Side-chain changes in a minibinder against a bacterial JAB domain-containing protein

The target is a JAB domain-containing protein from bacteria.

Target sequence: MSHWPEHILDEVGRHLEAAYPFEGCGVILRAEGSGALRIRPLRNAADNPRVAYAFAPEEWLAVCMDADVRSERVVCVFHSHVDAPATFSREDLLRAAPEGHPLLPDVSYLIGSVHRGCVHYVSEYEWLEGNFVLRTG

Starting binder sequence: LTLKEKNKAAYDFLQESAKGIRKDIAIVKSVIANKPLTKEQRDTLEMLVEFGQRILAHIKDADGKNGLDIYNKIKKRIESFFELVKALLAQKS

Folding the sequences together gives this model.
Amino acid sequence: MSHWPEHILDEVGRHLEAAYPFEGCGVILRAEGSGALRIRPLRNAADNPRVAYAFAPEEWLAVCMDADVRSERVVCVFHSHVDAPATFSREDLLRAAPEGHPLLPDVSYLIGSVHRGCVHYVSEYEWLEGNFVLRTG
Amino acid sequence: LTLKEKNKAAYDFLQESAKGIRKDIAIVKSVIANKPLTKEQRDTLEMLVEFGQRILAHIKDADGKNGLDIYNKIKKRIESFFELVKALLAQKS
Repeated sequence: MSHWPEHILDEVGRHLEAAYPFEGCGVILRAEGSGALRIRPLRNAADNPRVAYAFAPEEWLAVCMDADVRSERVVCVFHSHVDAPATFSREDLLRAAPEGHPLLPDVSYLIGSVHRGCVHYVSEYEWLEGNFVLRTG
Repeated sequence: LTLKEKNKAAYDFLQESAKGIRKDIAIVKSVIANKPLTKEQRDTLEMLVEFGQRILAHIKDADGKNGLDIYNKIKKRIESFFELVKALLAQKS
């Protein structure tokens, strides 16, 4: 079970449900001073958005710039699996760590299983010792 | 490694990163000046230059006493900058 506040998970869930039957995606950011959390949903720019997600480089640049201006850090990338379990797939791994090293160090991955347009549950994964492992706390 | 040694190593890494960032900024500026770009493409590359410049400003605050703290604060930004340069320049033919 995720450790994020309920209102953050509710907001993530609404965006993932709205994207159905495509994979929804976005990020959670934390303010460096206050620790306040916010989400930023992103457009799924994948070639096949029913089974994959991708961020357009232009939109990712805007996230990075906005985060720097606001003194925030990206702490989590979220996406959905459409009518499928929220397990970290091989494609998720290749996207997150294509050469065995995470592209976004110290960032967790939150996956929502969206079945028939409703979020059934979420799972969260983090990089530990060469693998993405399910976060239990 | 001692804390002093970790700070020095982080400071040295930040200085090397700054060299790479300046090099990539120069490349991006050359593309802005010399390639036919849409307004959206130009705005994007100009923002990329600004992002790199903001990272360089953070690195200027680094010294041998705070290198590890600054490294931890901006390491994701440094990696994102280099990846974004690769992704956005690959769009040119």

All structures and outcomes here are computed predictions, and no binding has been measured.

Variant 1. For binding to the target, R to W at binder position 54 is predicted to be strongly detrimental compared with the reference (the best design so far, here the starting one). R54, in the binder's second helix, forms a salt bridge with target D68 and lies against target M65 and V69. With tryptophan, the binder cannot be placed reliably, so lost charge and added bulk are only possible causes. The change is dropped.

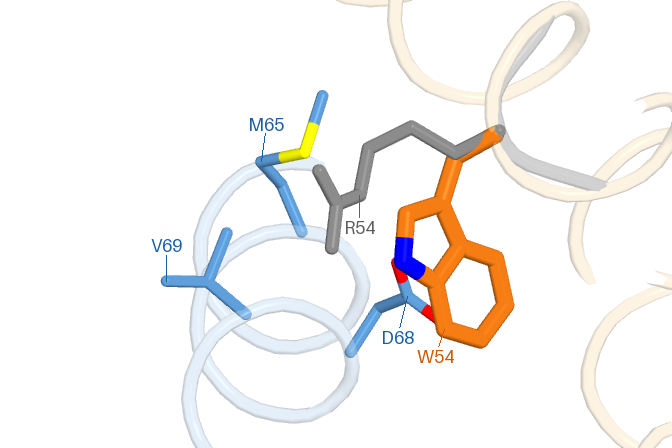
R to W at position 54, overlaid on the reference pose, with the old side chain gray, the new one orange and target M65, D68 and V69 blue. In every panel, a dashed line is a polar contact in that particular model; the text goes by what most predictions agree on, which may be fewer bonds.

Variant 2. Given M to Y at position 47, the variant is expected to fall far short of the reference in binding the target. M47, in helix 2, rests on target L61 and M65. The variant has no dependable bound arrangement, which may mean that a rigid, polar-tipped ring fits this hydrophobic patch less well than flexible methionine. M47 stays.

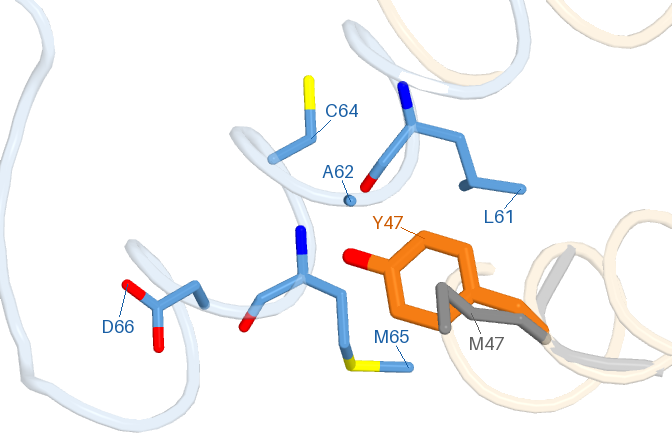
M to Y at position 47, overlaid on the reference pose, with target L61, A62, C64, M65 and D66.

Variant 3. S to N at position 80: predicted binding holds steady versus the reference. S80, in helix 3, only grazes target W60, C64 and L104. The longer asparagine hydrogen-bonds to W60 and packs against C64, but these contacts bring no clear gain, and serine is retained.

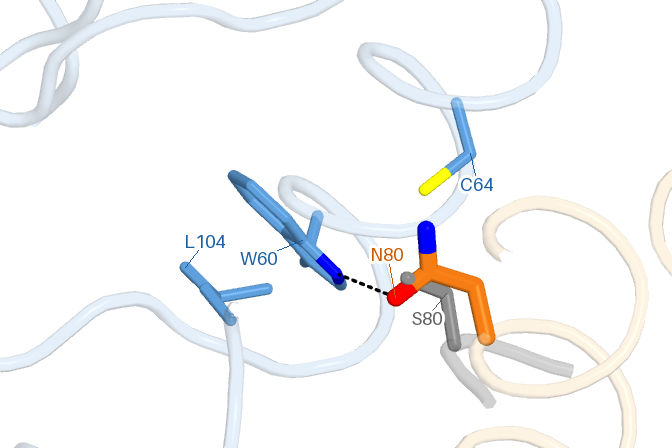
S to N at position 80, with target W60, C64 and L104.

Variant 4. The E to A change at position 79 spares predicted affinity for the target. Both side chains make only marginal contact from helix 3 to target L103, so the acid appears dispensable. Elsewhere, binder K75 gains packing against target P105 and binder S80 a hydrogen bond to target W60, without net benefit. The reference is unchanged.

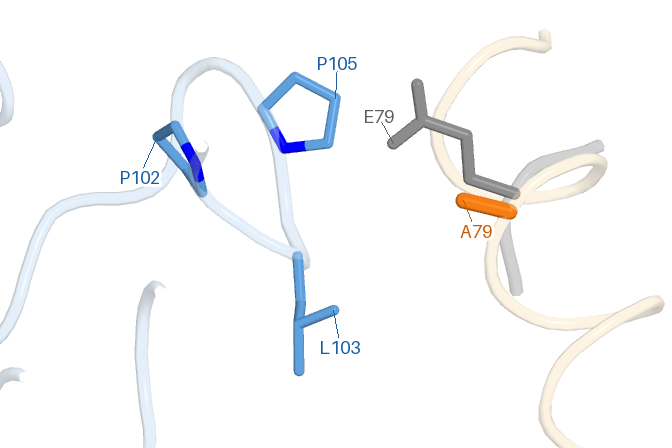
E to A at position 79, with target P102, L103 and P105.

Variant 5. With E to Y at position 83, the modelled association of the binder with the target seems to improve. In helix 3, the glutamate brushes target L103, while the tyrosine brushes target P57, so direct contacts do not explain the gain. Binder S80 acquires a hydrogen bond to target W60, but that bond also appears in variant 4 without helping. Y83 is carried forward in the new reference.

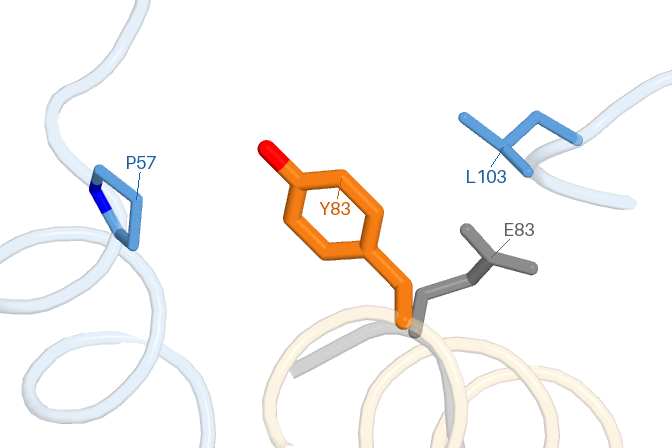
E to Y at position 83, with target P57 and L103.

Variant 6. Carrying R to M at position 54, the predicted complex appears less stable than that of the reference. Methionine still packs against target M65 and D68, but gives up the contact with V69 and the salt bridge to D68. Binder R77 also loses its salt bridge to target E32. A long nonpolar chain apparently cannot stand in for arginine's charged tip, and R54 stays.

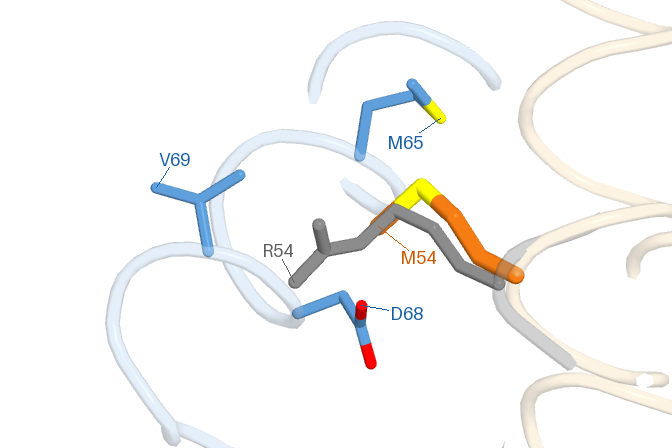
R to M at position 54, with target M65, D68 and V69.

Variant 7. For binding to the target, F to L at position 51 is predicted to be neutral. From helix 2, either residue covers target L61, C64 and M65, suggesting that hydrophobic contact matters more here than an aromatic ring. Binder R54 loses contact with target V69, and binder R77 its salt bridge to target E32, at no evident cost. The reference keeps F51.

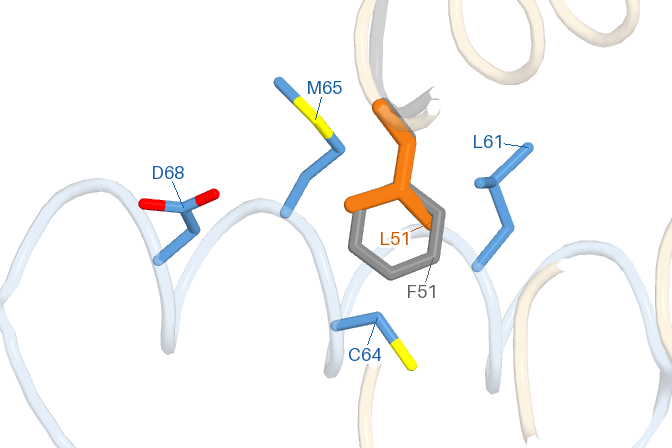
F to L at position 51, with target L61, C64, M65 and D68.

Variant 8. Given L to D at position 88, the variant is expected to bind far more weakly than the reference. L88, in helix 3, sits against target P57 and E58. Aspartate loses that packing and puts a negative charge beside E58, a combination that probably explains the drop. Binder Q91 gains contact with target P57, while binder S80 loses its hydrogen bond to target W60. The change is dropped.

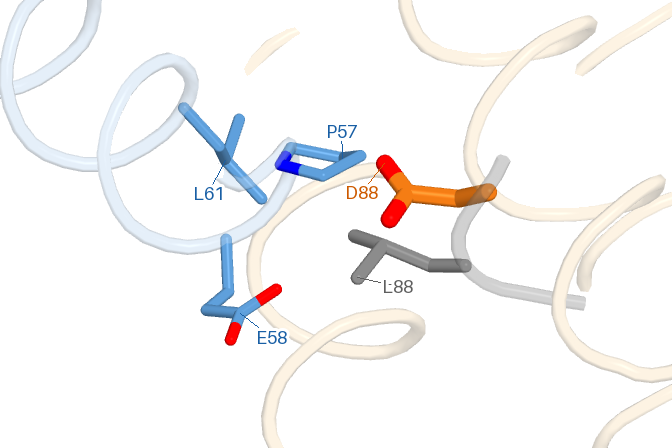
L to D at position 88, with target P57, E58 and L61.

Variant 9. Q to K at position 91: computed binding stays level with the reference. In the reference, Q91, near the end of helix 3, hardly reaches target P57 and E58. Lysine forms a salt bridge with E58, but an ion pair at the edge of an interface may add little because water competes for both charges. Q91 is retained.

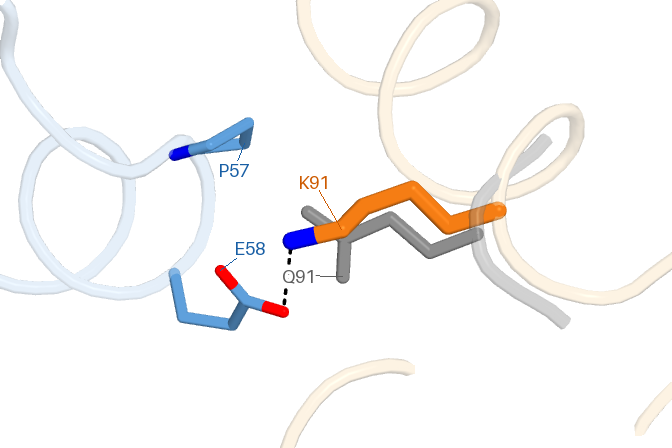
Q to K at position 91, with target P57 and E58.

Variant 10. The R to N change at position 77 boosts predicted affinity for the target. R77, in helix 3, forms salt bridges with target E32 and D68, whereas asparagine makes only light contact with D68. Lost contacts do not account for a gain. One possibility is that a long, charged side chain is costly to accommodate where binder R54 already pairs with D68. N77 joins Y83 in the reference.

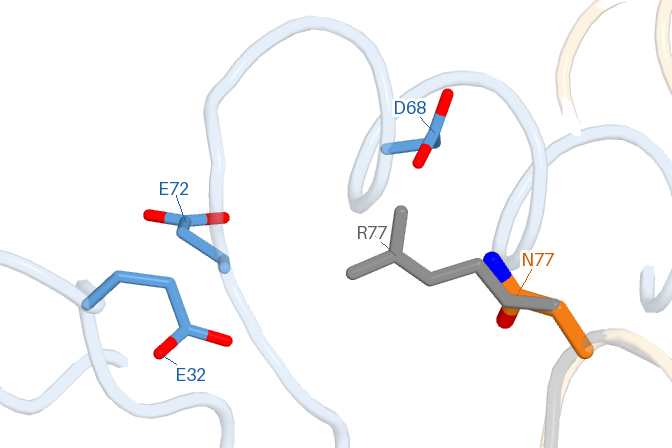
R to N at position 77, with target E32, D68 and E72.

Variant 11. With L to V at position 84, the modelled association seems to hold. L84, in helix 3, spans target P57, W60 and L61, while the shorter valine keeps only L61. Binder M47 gains contact with target A62, and binder L88 loses contact with target E58. Binder K76 stops packing against target D106 and lies near the like-charged target R73. The interface apparently absorbs the smaller hydrophobic residue, but without a gain, so L84 stays.

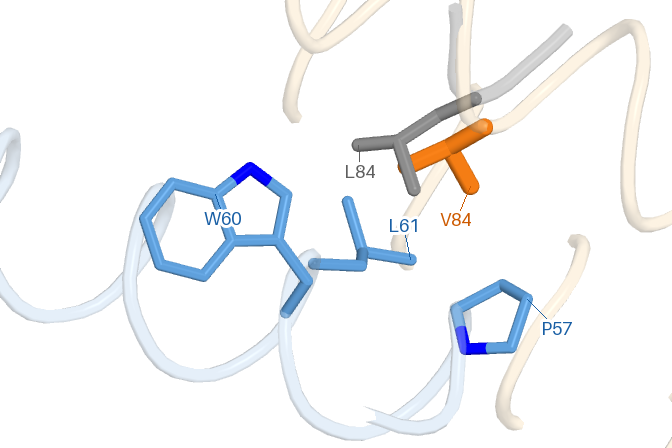
L to V at position 84, with target P57, W60 and L61.

Variant 12. Carrying K to V at position 76, the predicted complex appears more stable than that of the reference. K76, in helix 3, hydrogen-bonds to the backbone of target P105 and lies along the loop residues P105, D106 and V107. Valine only skims target V74, L104, P105 and V107, and binder N77 gains a hydrogen bond to target D68. A small nonpolar residue may suit these hydrophobic neighbours better than a charge that must shed water to approach them. V76 is carried forward with N77 and Y83.

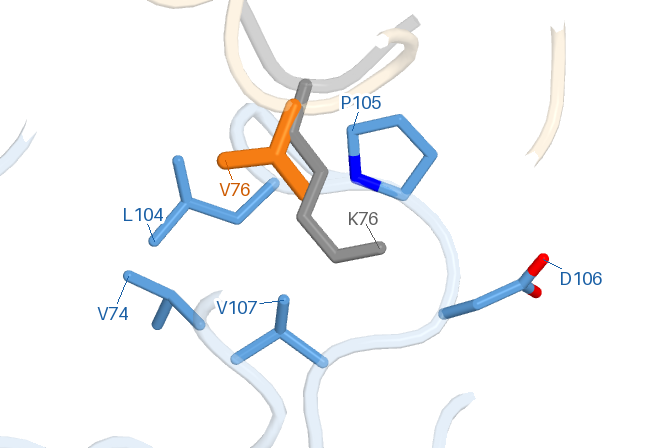
K to V at position 76, with target V74, L104, P105, D106 and V107.

Variant 13. For binding to the target, E to R at position 79 is predicted to be neutral. E79 now rests against target P105. Arginine keeps that contact, adds packing against target L103 and hydrogen-bonds to the backbone of target P102. Neither these additions nor the reversed charge makes a clear difference, and E79 stays.

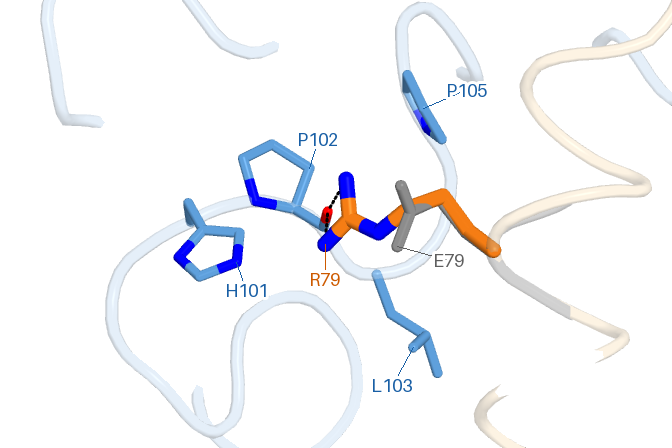
E to R at position 79, with target H101, P102, L103 and P105.

Variant 14. Given F to L at position 51, now alongside V76 and N77, the variant is expected to match the reference in binding the target. Leucine again preserves the contacts with target L61, C64 and M65, which probably explains the tolerance. Binder N77 trades its hydrogen bond to target D68 for packing and a backbone hydrogen bond at target C64. Binder R54 gains packing against D68, and binder T44 loses contact with target E58. F51 is retained.

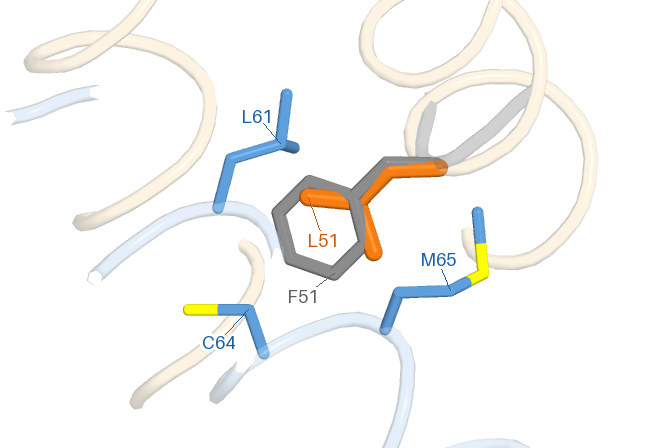
F to L at position 51, with target L61, C64 and M65.

Variant 15. R to W at position 54, made in the current reference: predicted binding deteriorates sharply. Tryptophan lies against target M65, D68 and V69, but the salt bridge to D68 is gone, as is the hydrogen bond from binder N77 to the same residue. Together with variants 1 and 6, this suggests that packing alone cannot replace a positive partner for D68. The change is dropped.

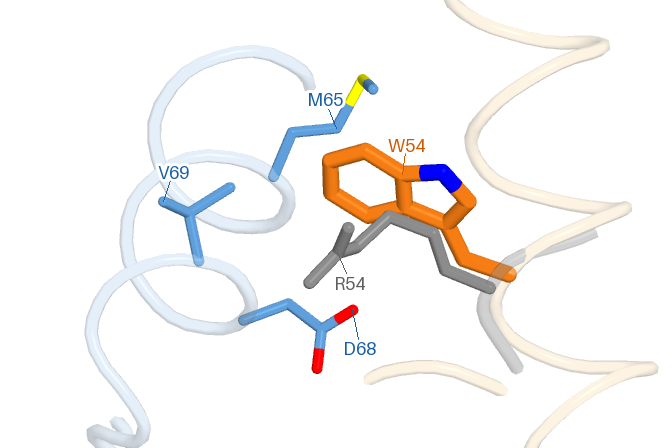
R to W at position 54, with target M65, D68 and V69.

Variant 16. The A to V change at position 87 leaves predicted affinity about the same. Both residues contact target P57 from helix 3, so there seems to be room for a slightly larger side chain. A new salt bridge between binder K86 and target E99 brings no clear advantage, and A87 stays.

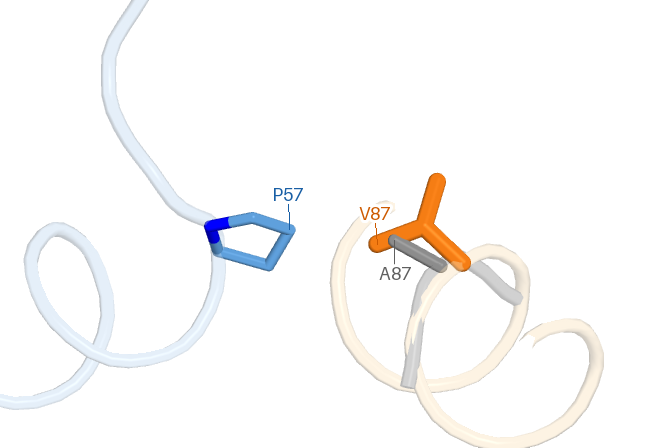
A to V at position 87, with target P57.

Variant 17. With E to F at position 79, the modelled association seems to hold. Phenylalanine rests against target P105, as glutamate does. Since alanine and arginine are also neutral here, the position appears largely indifferent to size and charge. The reference is unchanged.

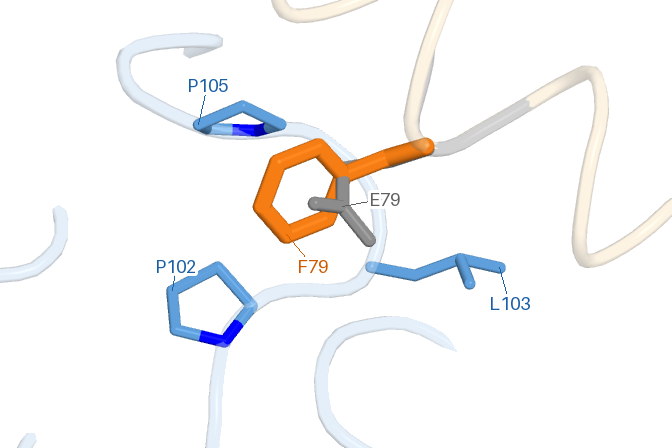
E to F at position 79, with target P102, L103 and P105.

The best design overall is variant 12, which is predicted to bind far better than the starting design. It carries K to V at position 76, R to N at position 77 and E to Y at position 83.

Final binder sequence: LTLKEKNKAAYDFLQESAKGIRKDIAIVKSVIANKPLTKEQRDTLEMLVEFGQRILAHIKDADGKNGLDIYNKIKVNIESFFYLVKALLAQKS

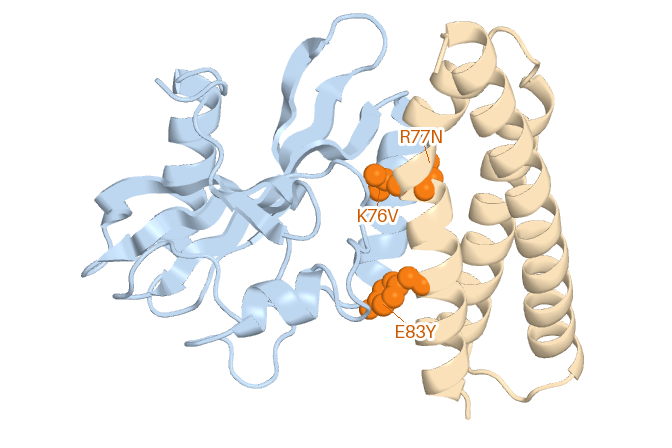
The whole final complex, with the target pale blue, the binder pale orange and the changed side chains V76, N77 and Y83 as orange spheres.

The predictions favor a binder that covers the target's helical surface from P57 to V69 with hydrophobic side chains and gives target D68 polar partners. Binder M47, L48 and F51 cover the patch around target L61 and M65, while binder L84, A87 and L88 gather around target P57. Position 51 accepts F or L, position 84 L or V, and position 87 A or V. Arginine is favored at position 54 for its salt bridge to target D68, which also receives hydrogen bonds from binder H58 and N77. Binder K75 pairs with target D106, although no variant tests positions 48, 58 or 75.

Along helix 3, the predictions prefer uncharged residues at three sites: a small nonpolar valine at 76, a short polar asparagine at 77 and tyrosine at 83, though direct contacts explain little of these gains. Added polar contacts from positions 79, 80 and 91 bring no predicted benefit. The changes to avoid are tryptophan or methionine in place of the arginine at 54, a bulky tyrosine at 47, and an acid at 88 next to target E58.